# Antibody replacements at a Frankiaceae anti-anti-sigma-B factor

The antibody Fv covers two helical stretches and an adjoining loop on its target, a putative anti-sigma-B factor antagonist from Frankiaceae. Every structure and binding effect here is computed, not measured.

Target: MRVDAGALTMSVRRSGEDVVIELAGELDTAGRLRFREQIGELLGRGGGTVTVDVAGLRSIDIPGLAALLRADLLLRRVHCELRISSPTPAFAALVHETGLDGRLRVGEAARRH

Starting Fv: VH: QVQLQESGPGLVKPSETLSLTCTVSGFPVRVGLQHWVRQAPGKGLEWLGVILGGDVPLYNTPFTSRLTISVDTSKNQFSLKLSSVTAADTAVYYCARLKKGALEHWGQGTLVTVSS VL: EIVLTQSPDFQSVTPKEKVTITCRASQSVDDVLHWYQQKPDQSPKLLIKHVSTLLSGIPSRFSGSGSGTDFTLTINSLEAEDAATYYCQQFYPGTSTFGQGTKLEIK

Here is the predicted structure of the unmutated complex.
């Protein structure tokens, strides 16, 4: 087992046709490869919704956002819907700045008191 | 000091592949959103596509079967290939870079004529 | 596909007049709408992003407004150098279209 600084961790939960992937850490080069492999395992299922929870991501950059968009494009080919949940303000800002509003289905940010 | 420069042949025969390269200076091509836009003579601007992070292209719907956008990070370049061209593909081709939501940096444009 | 329709296609204008150009989207584009100026034989130049945000170095006589499907570019006191073609652009959802353009000429 190898532990890298900033390593991505993923927690995958299934309920019927729906899947939740909780991400923590960074979508760096190694993390993007692990995420791509996880998405590849889902492509054989067909149907349902894959929710990617990004609350645990420490940061997001263009390569990381591209990895999420690639997942969306692949899942659409097998009639799965991809949604992003728990966006930080920085995540939401990057989606808006790149013109990807409405392309990636991004849920409401967590509220605080 | 970001600069973009289109290069490639100005004349392409019908049914062949139009191929252009955009050389980027002042910024790494892999960390941006790199766009291609064209303008037929006397006509308006037509968005062709974008490549995100050097990895993920999005194409305008009419072009999905003919268009390829790719990146060469070692040369800090991105490229356009448009297959099976006709006279309708005659245009000035621009590369552009999205910054903070809009296309802020543009190349000078290069005219490509599709003719026998 | 989202179609952007500009009005007018063409207008001959007198310096110092107020000019209004409209852009109508076939469906909501939220605030992801931008305005460009293009002079003959030049690349497009970004004027306004996200409906109303003026780029640094663009004269304050330019302004933008609107939301959803209806957007307006205003030039409050036209100057001769403003003769150009103007395009709106949307980038929602994830792909982009331009309006057909509005050409302004000086009388």
């Amino acid at each position: 087992m190898r532990v890298d600084a900033g390593a991505l961790t993923m927690s995958v939960r299934r309920s019927g046709e729906d899947v939740v992937i909780e991400l923590a850490g960074e979508l760096d080069t190694a993390g993007r490869l692990r995420f791509r492999e996880q998405i590849g395992e889902l492509l054989g299922r067909g149907g349902g919704t894959v929710t990617v929870d990004v609350a645990g991501l420490r940061s997001i950059d263009i390569p990381g956002l591209a990895a999420l968009l690639r997942a969306d494009l692949l899942l659409r080919r097998v009639h799965c819907e991809l949604r992003i949940s728990s966006p930080t303000p920085a995540f939401a800002a990057l989606v808006h700045e790149t013109g990807l509003d409405g392309r990636l289905r991004v849920g409401e940010a967590a509220r605080r008191h | 000091q970001v600069q973009l420069q289109e290069s490639g042949p100005g004349l392409v025969k019908p049914s062949e592949t139009l191929s252009l390269t955009c050389t980027v200076s002042g910024f790494p091509v892999r960390v941006g959103l790199q766009h291609w836009v064209r303008q037929a003579p006397g006509k308006g601007l037509e968005w062709l596509g974008v490549i995100l992070g050097g990895d993920v292209p999005l194409y305008n719907t009419p072009f999905t079967s003919r268009l390829t956008i790719s990146v060469d990070t070692s040369k800090n370049q991105f490229s356009l290939k448009l297959s099976s061209v006709t006279a309708a593909d005659t245009a000035v081709y621009y590369c552009a870079r999205l910054k903070k939501g809009a296309l802020e940096h543009w190349g000078q444009g290069t005219l490509v004529t599709v003719s026998s | 596909e989202i179609v952007l329709t500009q009005s007018p296609d063409f207008q001959s204008v007198t310096p110092k007049e107020k000019v209004t150009i409209t852009c109508r989207a076939s469906q909501s584009v939220d605030d992801v709408l931008h305005w460009y100026q293009q002079k003959p034989d030049q690349s497009p130049k970004l004027l306004i992003k996200h409906v109303s945000t003026l780029l640094s170095g663009i004269p304050s006589r330019f302004s933008g407004s609107g939301s959803g499907t209806d957007f307006t570019l205003t030039i409050n006191s036209l100057e001769a150098e403003d003769a150009a073609t103007y395009y709106c652009q949307q980038f929602y959802p994830g792909t982009s279209t331009f309006g057909q353009g509005t050409k302004l000429e000086i009388k």

Numbering is sequential along each chain. Antibody residues are marked heavy or light, and unmarked residues belong to the target. Each step modifies the parent, the best design so far.

## Heavy p.Lys100Arg, light p.Tyr92Asn

Arginine replaces heavy Lys100, which grazes Glu97, and asparagine replaces light Tyr92, which rests on Asp101 and Gly102. Relative to the parent, the variant is predicted to bind worse and is dropped. No reliable pose emerges, but lost aromatic packing may contribute.

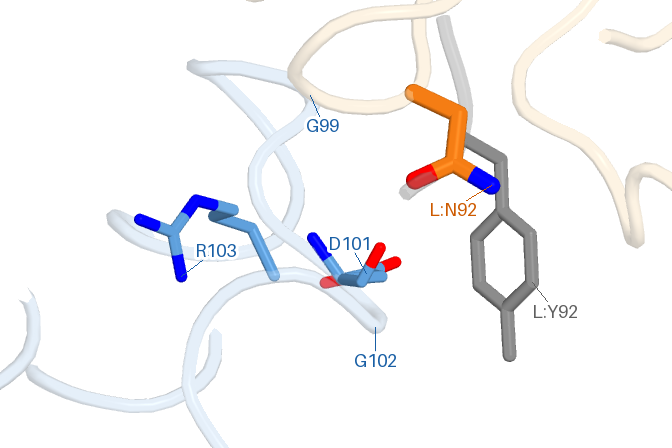
Light p.Tyr92Asn near Asp101 and Gly102, with the old side chain gray, the new one orange and target residues blue. Only one of the repeated predictions is pictured each time, with dashes for its possible hydrogen bonds; the description keeps to bonds found in a majority of the models.

## Light p.Gly94Asn

Light Gly94, whose backbone hydrogen-bonds to that of Gly99, becomes asparagine. Benchmarked against the parent, the variant ranks lower for predicted binding. Its placement is uncertain, though such a close backbone approach may favor glycine.

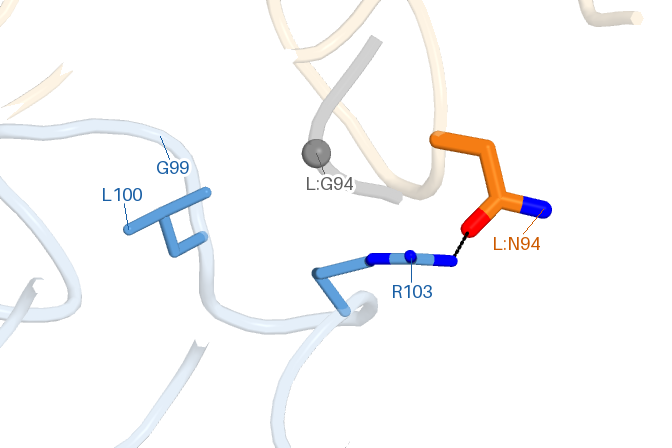
Light p.Gly94Asn beside Gly99, Leu100 and Arg103.

## Heavy p.Gly53Phe

Phenylalanine replaces heavy Gly53, which brushes Ile62. The predicted outcome is a large loss of binding. The new contacts are unresolved; the ring may find no room against the helix.

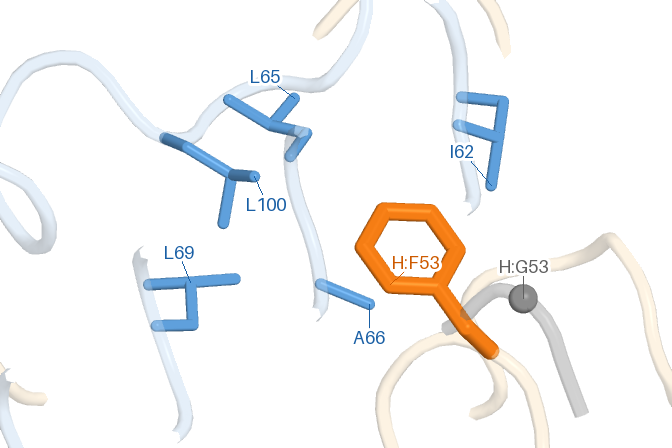
Heavy p.Gly53Phe near Ile62, Leu65 and Ala66.

## Heavy p.Leu98Tyr, light p.Phe91Leu

Heavy Leu98 and light Phe91 both lie against Thr98. When tyrosine and leucine are modeled in their places, the complex is strongly destabilized. There is no dependable pose, and either change of shape could spoil the fit.

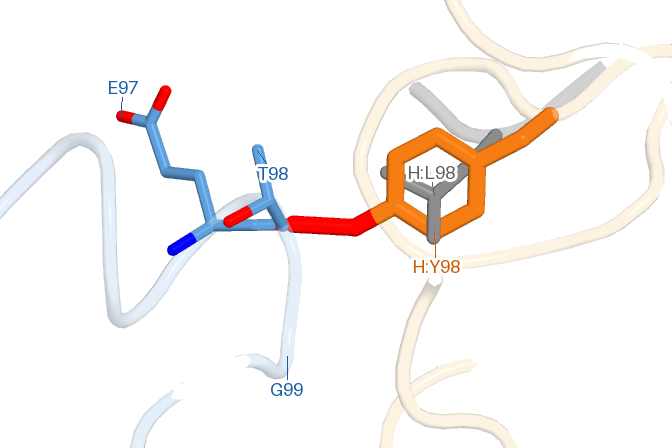
Heavy p.Leu98Tyr with Glu97, Thr98 and Gly99.

## Heavy p.Asp55Glu, heavy p.Leu58Trp, light p.Tyr92His

Before replacement, heavy Asp55 skims Arg70, heavy Leu58 meets Leu69, and light Tyr92 covers Asp101 and Gly102. Relative to the parent, this variant is expected to bind much worse. Crowding by tryptophan is plausible, but no trustworthy structure shows it.

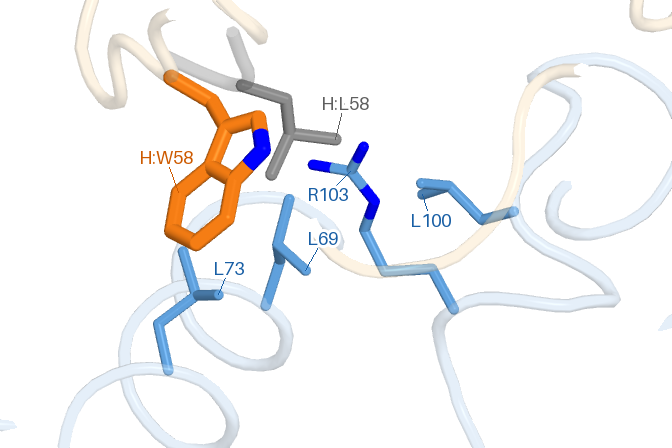
Heavy p.Leu58Trp among Leu69, Leu73, Leu100 and Arg103.

## Light p.Gly94Tyr, light p.Thr95Ile

Tyrosine replaces light Gly94, the backbone partner of Gly99, and isoleucine replaces light Thr95, which lacks a lasting contact. The variant ranks far below the parent for predicted binding. Although its pose is unsettled, the result again suggests a preference for glycine.

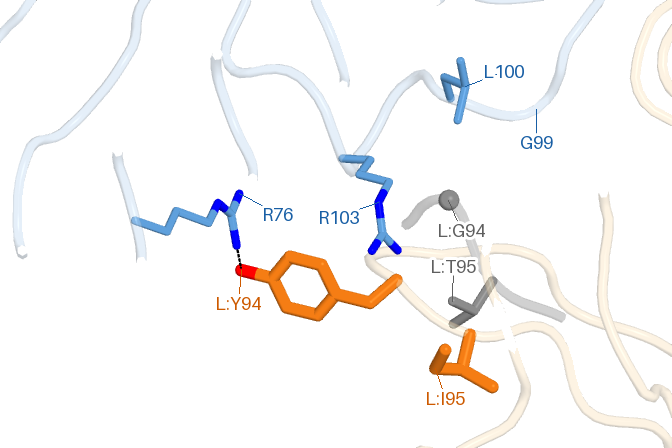
Light p.Gly94Tyr and p.Thr95Ile near Arg76, Gly99 and Arg103.

## Heavy p.Lys100Ser, light p.Pro93Glu

Heavy Lys100, at the edge of Glu97, becomes serine, and light Pro93, against Gly102, becomes glutamate. The predicted outcome is a large gain in binding, and this variant succeeds the starting Fv as parent.

Light Glu93 keeps the Gly102 contact and adds backbone hydrogen bonds with Gly99 and Asp101. Heavy Ser100 still only grazes Glu97, while heavy Asp55 gains a salt bridge to Arg36. Removing proline frees the backbone and supplies an amide hydrogen, which may help the loops pair, though neither replacement is tested alone.

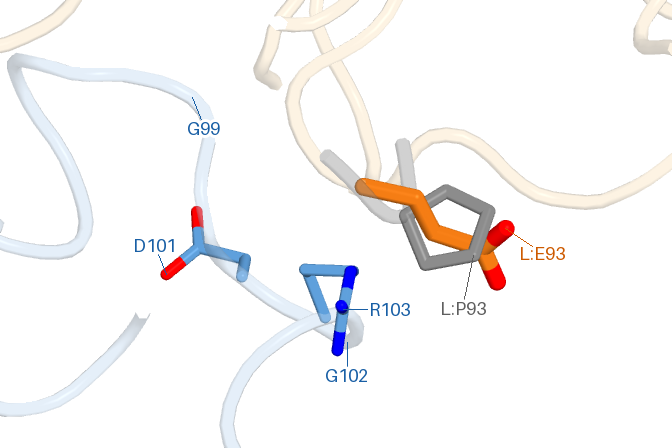
Light p.Pro93Glu alongside Gly99, Asp101 and Gly102.

## Heavy p.Asp55Pro, p.Ser100Gly and p.Gly101Thr

In the parent, heavy Asp55 pairs with Arg36, heavy Ser100 brushes Glu97, and heavy Gly101 bonds backbone to backbone with Glu97. When the replacements are modeled, the complex is greatly destabilized. Without a firm pose, lost charge and altered loop geometry both remain possible causes.

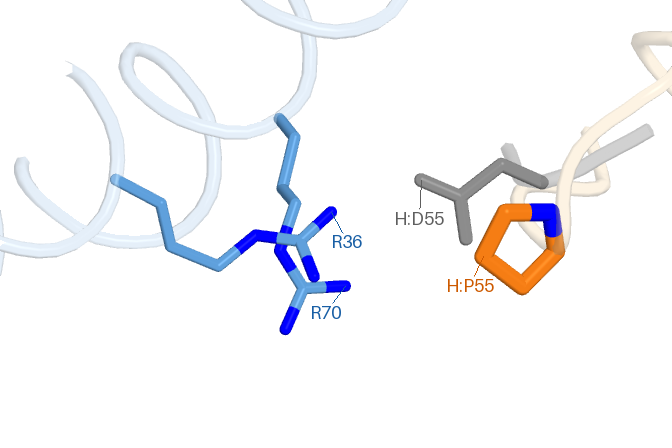
Heavy p.Asp55Pro, laid onto the parent's pose, near Arg36 and Arg70.

## Heavy p.Val31Leu, heavy p.Gly32Met, light p.Phe91Ser

This step replaces heavy Val31 and heavy Gly32, both skimming Ile62, and light Phe91, now against Gly99. Relative to the parent, the variant is predicted to bind much worse. Heavy Leu31 grazes Ile62 and Pro63, heavy Met32 finds no steady partner, and light Ser91 scarcely reaches Gly99. Light Tyr92 also loses its Asp101 packing, so the missing ring may have supported its neighbor.

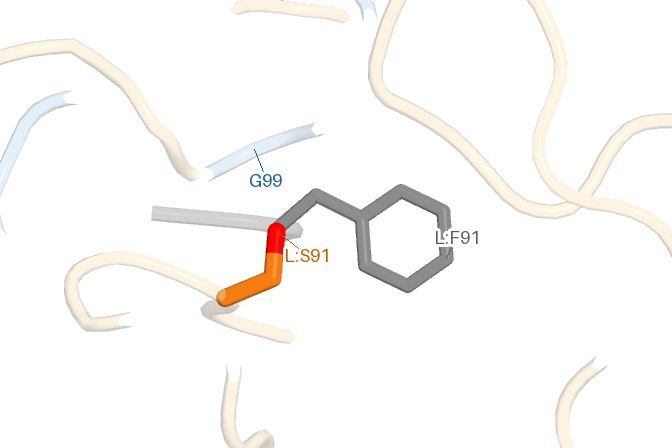
Light p.Phe91Ser beside Gly99.

## Heavy p.Gly53Ala and p.Gly101Lys

Side chains are added at heavy Gly53, near Ile62, and heavy Gly101, bonded to the Glu97 backbone. Benchmarked against the parent, the variant ranks far lower for predicted binding. No clear pose results, but one or both sites may need glycine's smallness or flexibility.

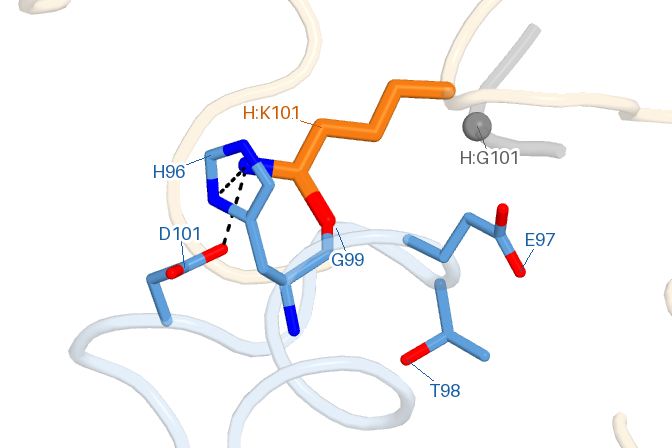
Heavy p.Gly101Lys near His96, Glu97 and Thr98.

## Heavy p.Leu33Arg and p.Val56Asp

Arginine replaces heavy Leu33, against Ile62 and Thr98, and aspartate replaces heavy Val56, against Ala66 and Leu69. The expected outcome is a large loss of binding. The arrangement is uncertain, but burying charges on largely nonpolar surface is probably costly.

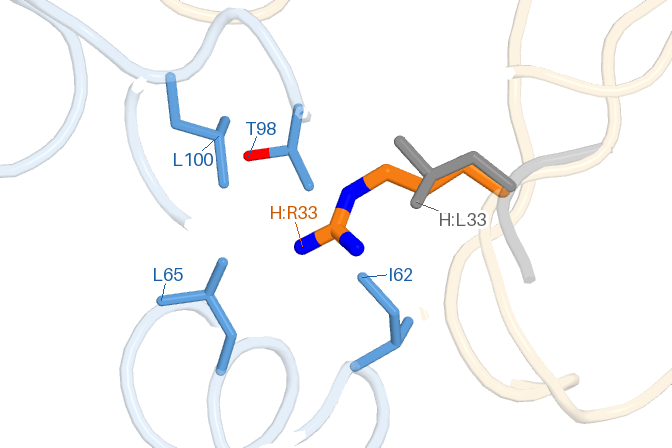
Heavy p.Leu33Arg, laid onto the parent's pose, with Ile62, Leu65, Thr98 and Leu100.

## Heavy p.Leu58Ile, heavy p.Leu98Gln, light p.Glu93Lys

Beforehand, heavy Leu58 contacts Leu69, heavy Leu98 lightly touches Glu97 and Thr98, and light Glu93 engages Gly99, Asp101 and Gly102. When these replacements are modeled, the complex is strongly destabilized.

Heavy Ile58 shifts to Arg103 and heavy Gln98 bonds to the Glu97 backbone. However, light Lys93 loses the backbone bonds and light His50 releases His96. The new contacts seemingly cannot offset this looser hold.

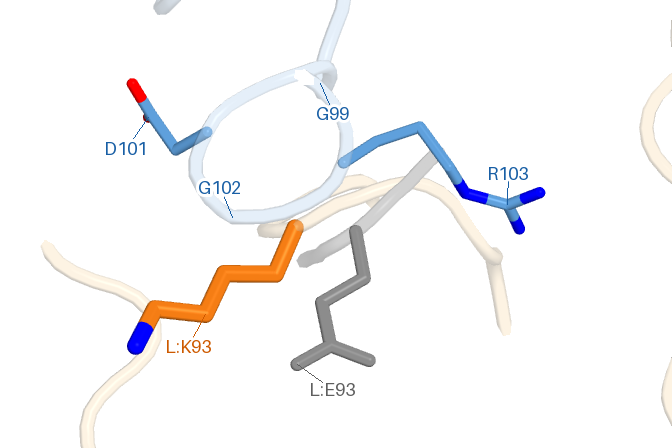
Light p.Glu93Lys near Gly99, Asp101 and Arg103.

## Light p.Val32His

Histidine replaces light Val32, which only just reaches His96, Gly99 and Asp101. The variant is predicted to bind better than the parent and takes its place.

Light His32 packs against His96 and Asp101 and hydrogen-bonds to the latter, so a longer, polar side chain apparently suits this spot. Elsewhere, heavy Val31 settles on Pro63, heavy Leu58 reaches Leu73, and heavy Asp55 forms a salt bridge with Arg70. Hydrogen bonds from light His50 to His96 and light Glu93 to Gly99 disappear.

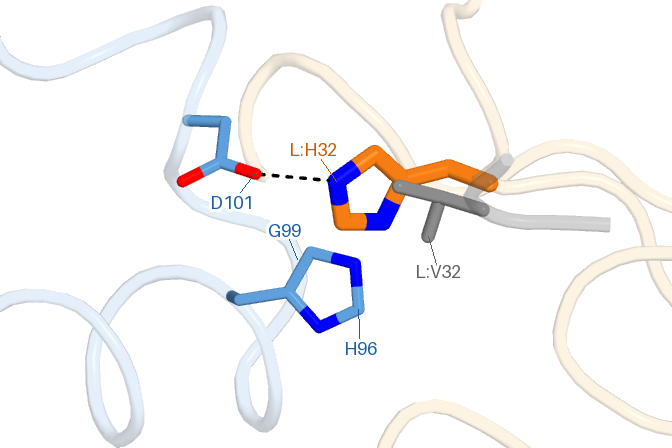
Light p.Val32His with His96, Gly99 and Asp101.

## Heavy p.Val31Asn, heavy p.Leu52Ile, light p.Asp30Arg

Of the outgoing residues, heavy Val31 contacts Pro63, heavy Leu52 meets Leu69 and Leu100, and light Asp30 sits near the likewise negative Asp101. Benchmarked against the parent, the variant ranks higher for predicted binding and is carried forward.

Light Arg30 forms a salt bridge with Asp101, heavy Ile52 rests on Ala66 and Leu100, and heavy Asn31 merely brushes Ile62 and Pro63. Heavy Leu98 gains packing on Thr98 and light His32 on Gly99, while light Gly94 loses its Gly99 bond. Turning repulsion into attraction plausibly helps, although the replacements are not separated.

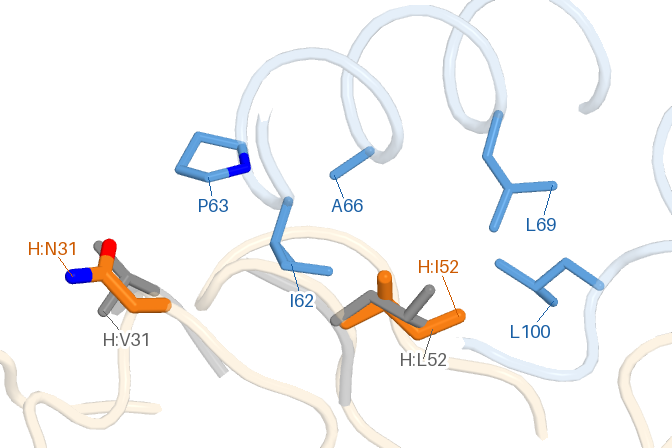
Heavy p.Leu52Ile and p.Val31Asn with Pro63, Ala66, Leu69 and Leu100.

## Heavy p.Arg30Ser, heavy p.Asn31Thr, light p.His32Tyr

Heavy Arg30 and heavy Asn31 graze Ile62 and Pro63, while light His32 engages His96, Gly99 and Asp101. The predicted outcome of replacing them is a loss of binding.

Light Tyr32 reproduces histidine's contacts, and heavy Ser30 and heavy Thr31 stay peripheral, so local contacts explain little. Packing lost elsewhere, at heavy Leu58, heavy Leu98 and light Phe91, suggests a shifted fit.

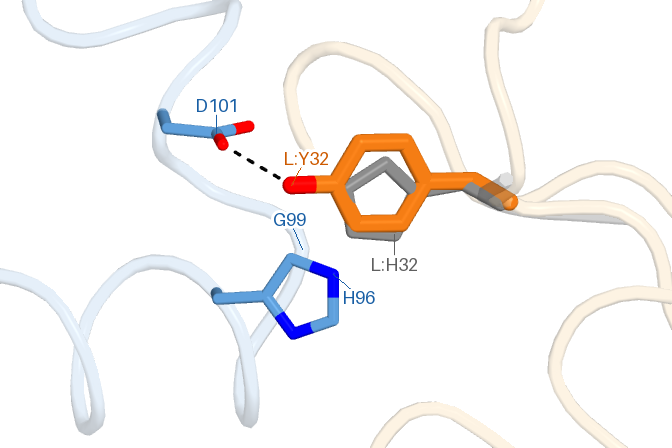
Light p.His32Tyr beside His96, Gly99 and Asp101.

## Heavy p.Val56Thr, light p.Arg30Gly, light p.Gly94Arg

In the parent, heavy Val56 lies on Ala66, Leu69 and Arg70, light Arg30 pairs with Asp101, and light Gly94 skims Leu100 and Arg103. When the replacements are modeled, the complex is greatly destabilized.

Light Arg94 gains a backbone hydrogen bond to Arg103, but heavy Thr56 retains only Leu69 and light Gly30 cannot make the salt bridge. Heavy Ile52 also leaves Leu100, and heavy Asp55 loses its bonds to Arg70. These losses probably outweigh the new bond.

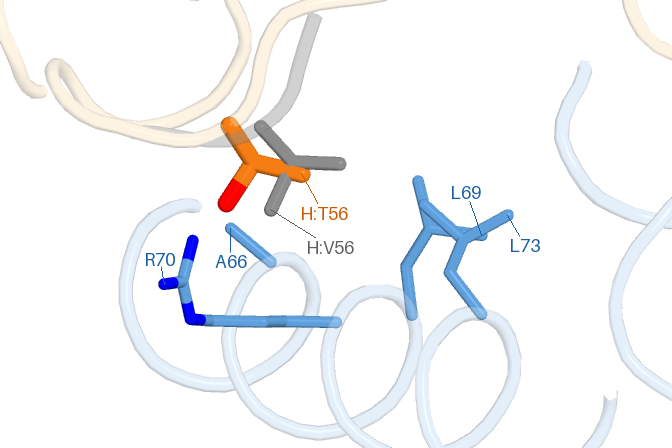
Heavy p.Val56Thr near Ala66, Leu69 and Arg70.

## Light p.Val29Ile, p.Arg30Gly and p.His32Tyr

Light Val29 has no stable target contact, whereas light Arg30 and light His32 both bond to Asp101, the histidine also covering His96 and Gly99. Relative to the parent, this variant is expected to bind worse.

Light Tyr32 hydrogen-bonds to His96 and Asp101, but light Ile29 and light Gly30 make no lasting contact, and light Asp31 loses His96. The missing salt bridge is a likely contributor.

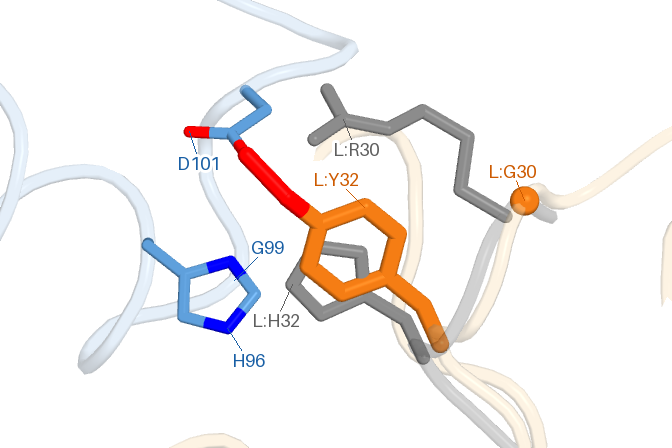
Light p.His32Tyr and p.Arg30Gly with His96, Gly99 and Asp101.

## The resulting design

The best design overall combines heavy p.Val31Asn, p.Leu52Ile and p.Lys100Ser with light p.Asp30Arg, p.Val32His and p.Pro93Glu. It is predicted to bind far better than the start, with a confidently modeled interface.

Final Fv: VH: QVQLQESGPGLVKPSETLSLTCTVSGFPVRNGLQHWVRQAPGKGLEWLGVIIGGDVPLYNTPFTSRLTISVDTSKNQFSLKLSSVTAADTAVYYCARLKSGALEHWGQGTLVTVSS VL: EIVLTQSPDFQSVTPKEKVTITCRASQSVRDHLHWYQQKPDQSPKLLIKHVSTLLSGIPSRFSGSGSGTDFTLTINSLEAEDAATYYCQQFYEGTSTFGQGTKLEIK

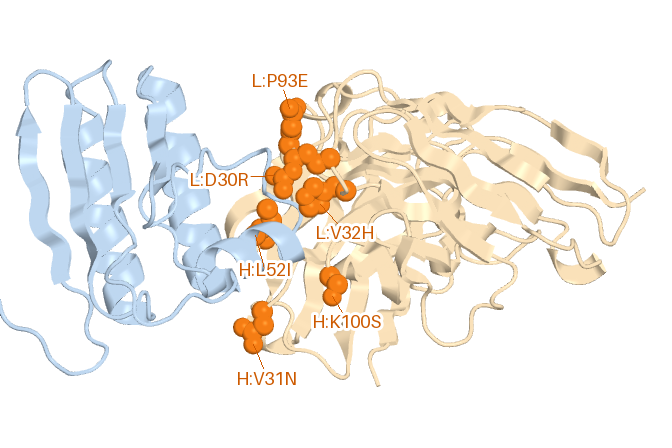
The final complex, with the target pale blue, the antibody pale orange and side chains differing from the start as orange spheres.

## What the target favors

Along the helices, the predictions favor aliphatic side chains: heavy Leu33 and heavy Leu98 around Thr98, and heavy Ile52, Val56 and Leu58 across the target's Ala66, Leu69 and Leu73. Acidic heavy Asp55 complements Arg70.

Around His96 and the loop, they favor positive charge at light 30 and histidine at light 32, both facing Asp101. Light Asp31 and light His50 hold His96, aromatic rings at light 91 and 92 cover the loop, and the better designs carry glutamate rather than proline or lysine at light 93.

The predictions argue against replacing glycine at heavy 53, heavy 101 or light 94, adding charge or bulk to the aliphatic patch, or removing those rings. Only light 32, light 94 and heavy 53 are changed alone, so the other preferences are more tentative.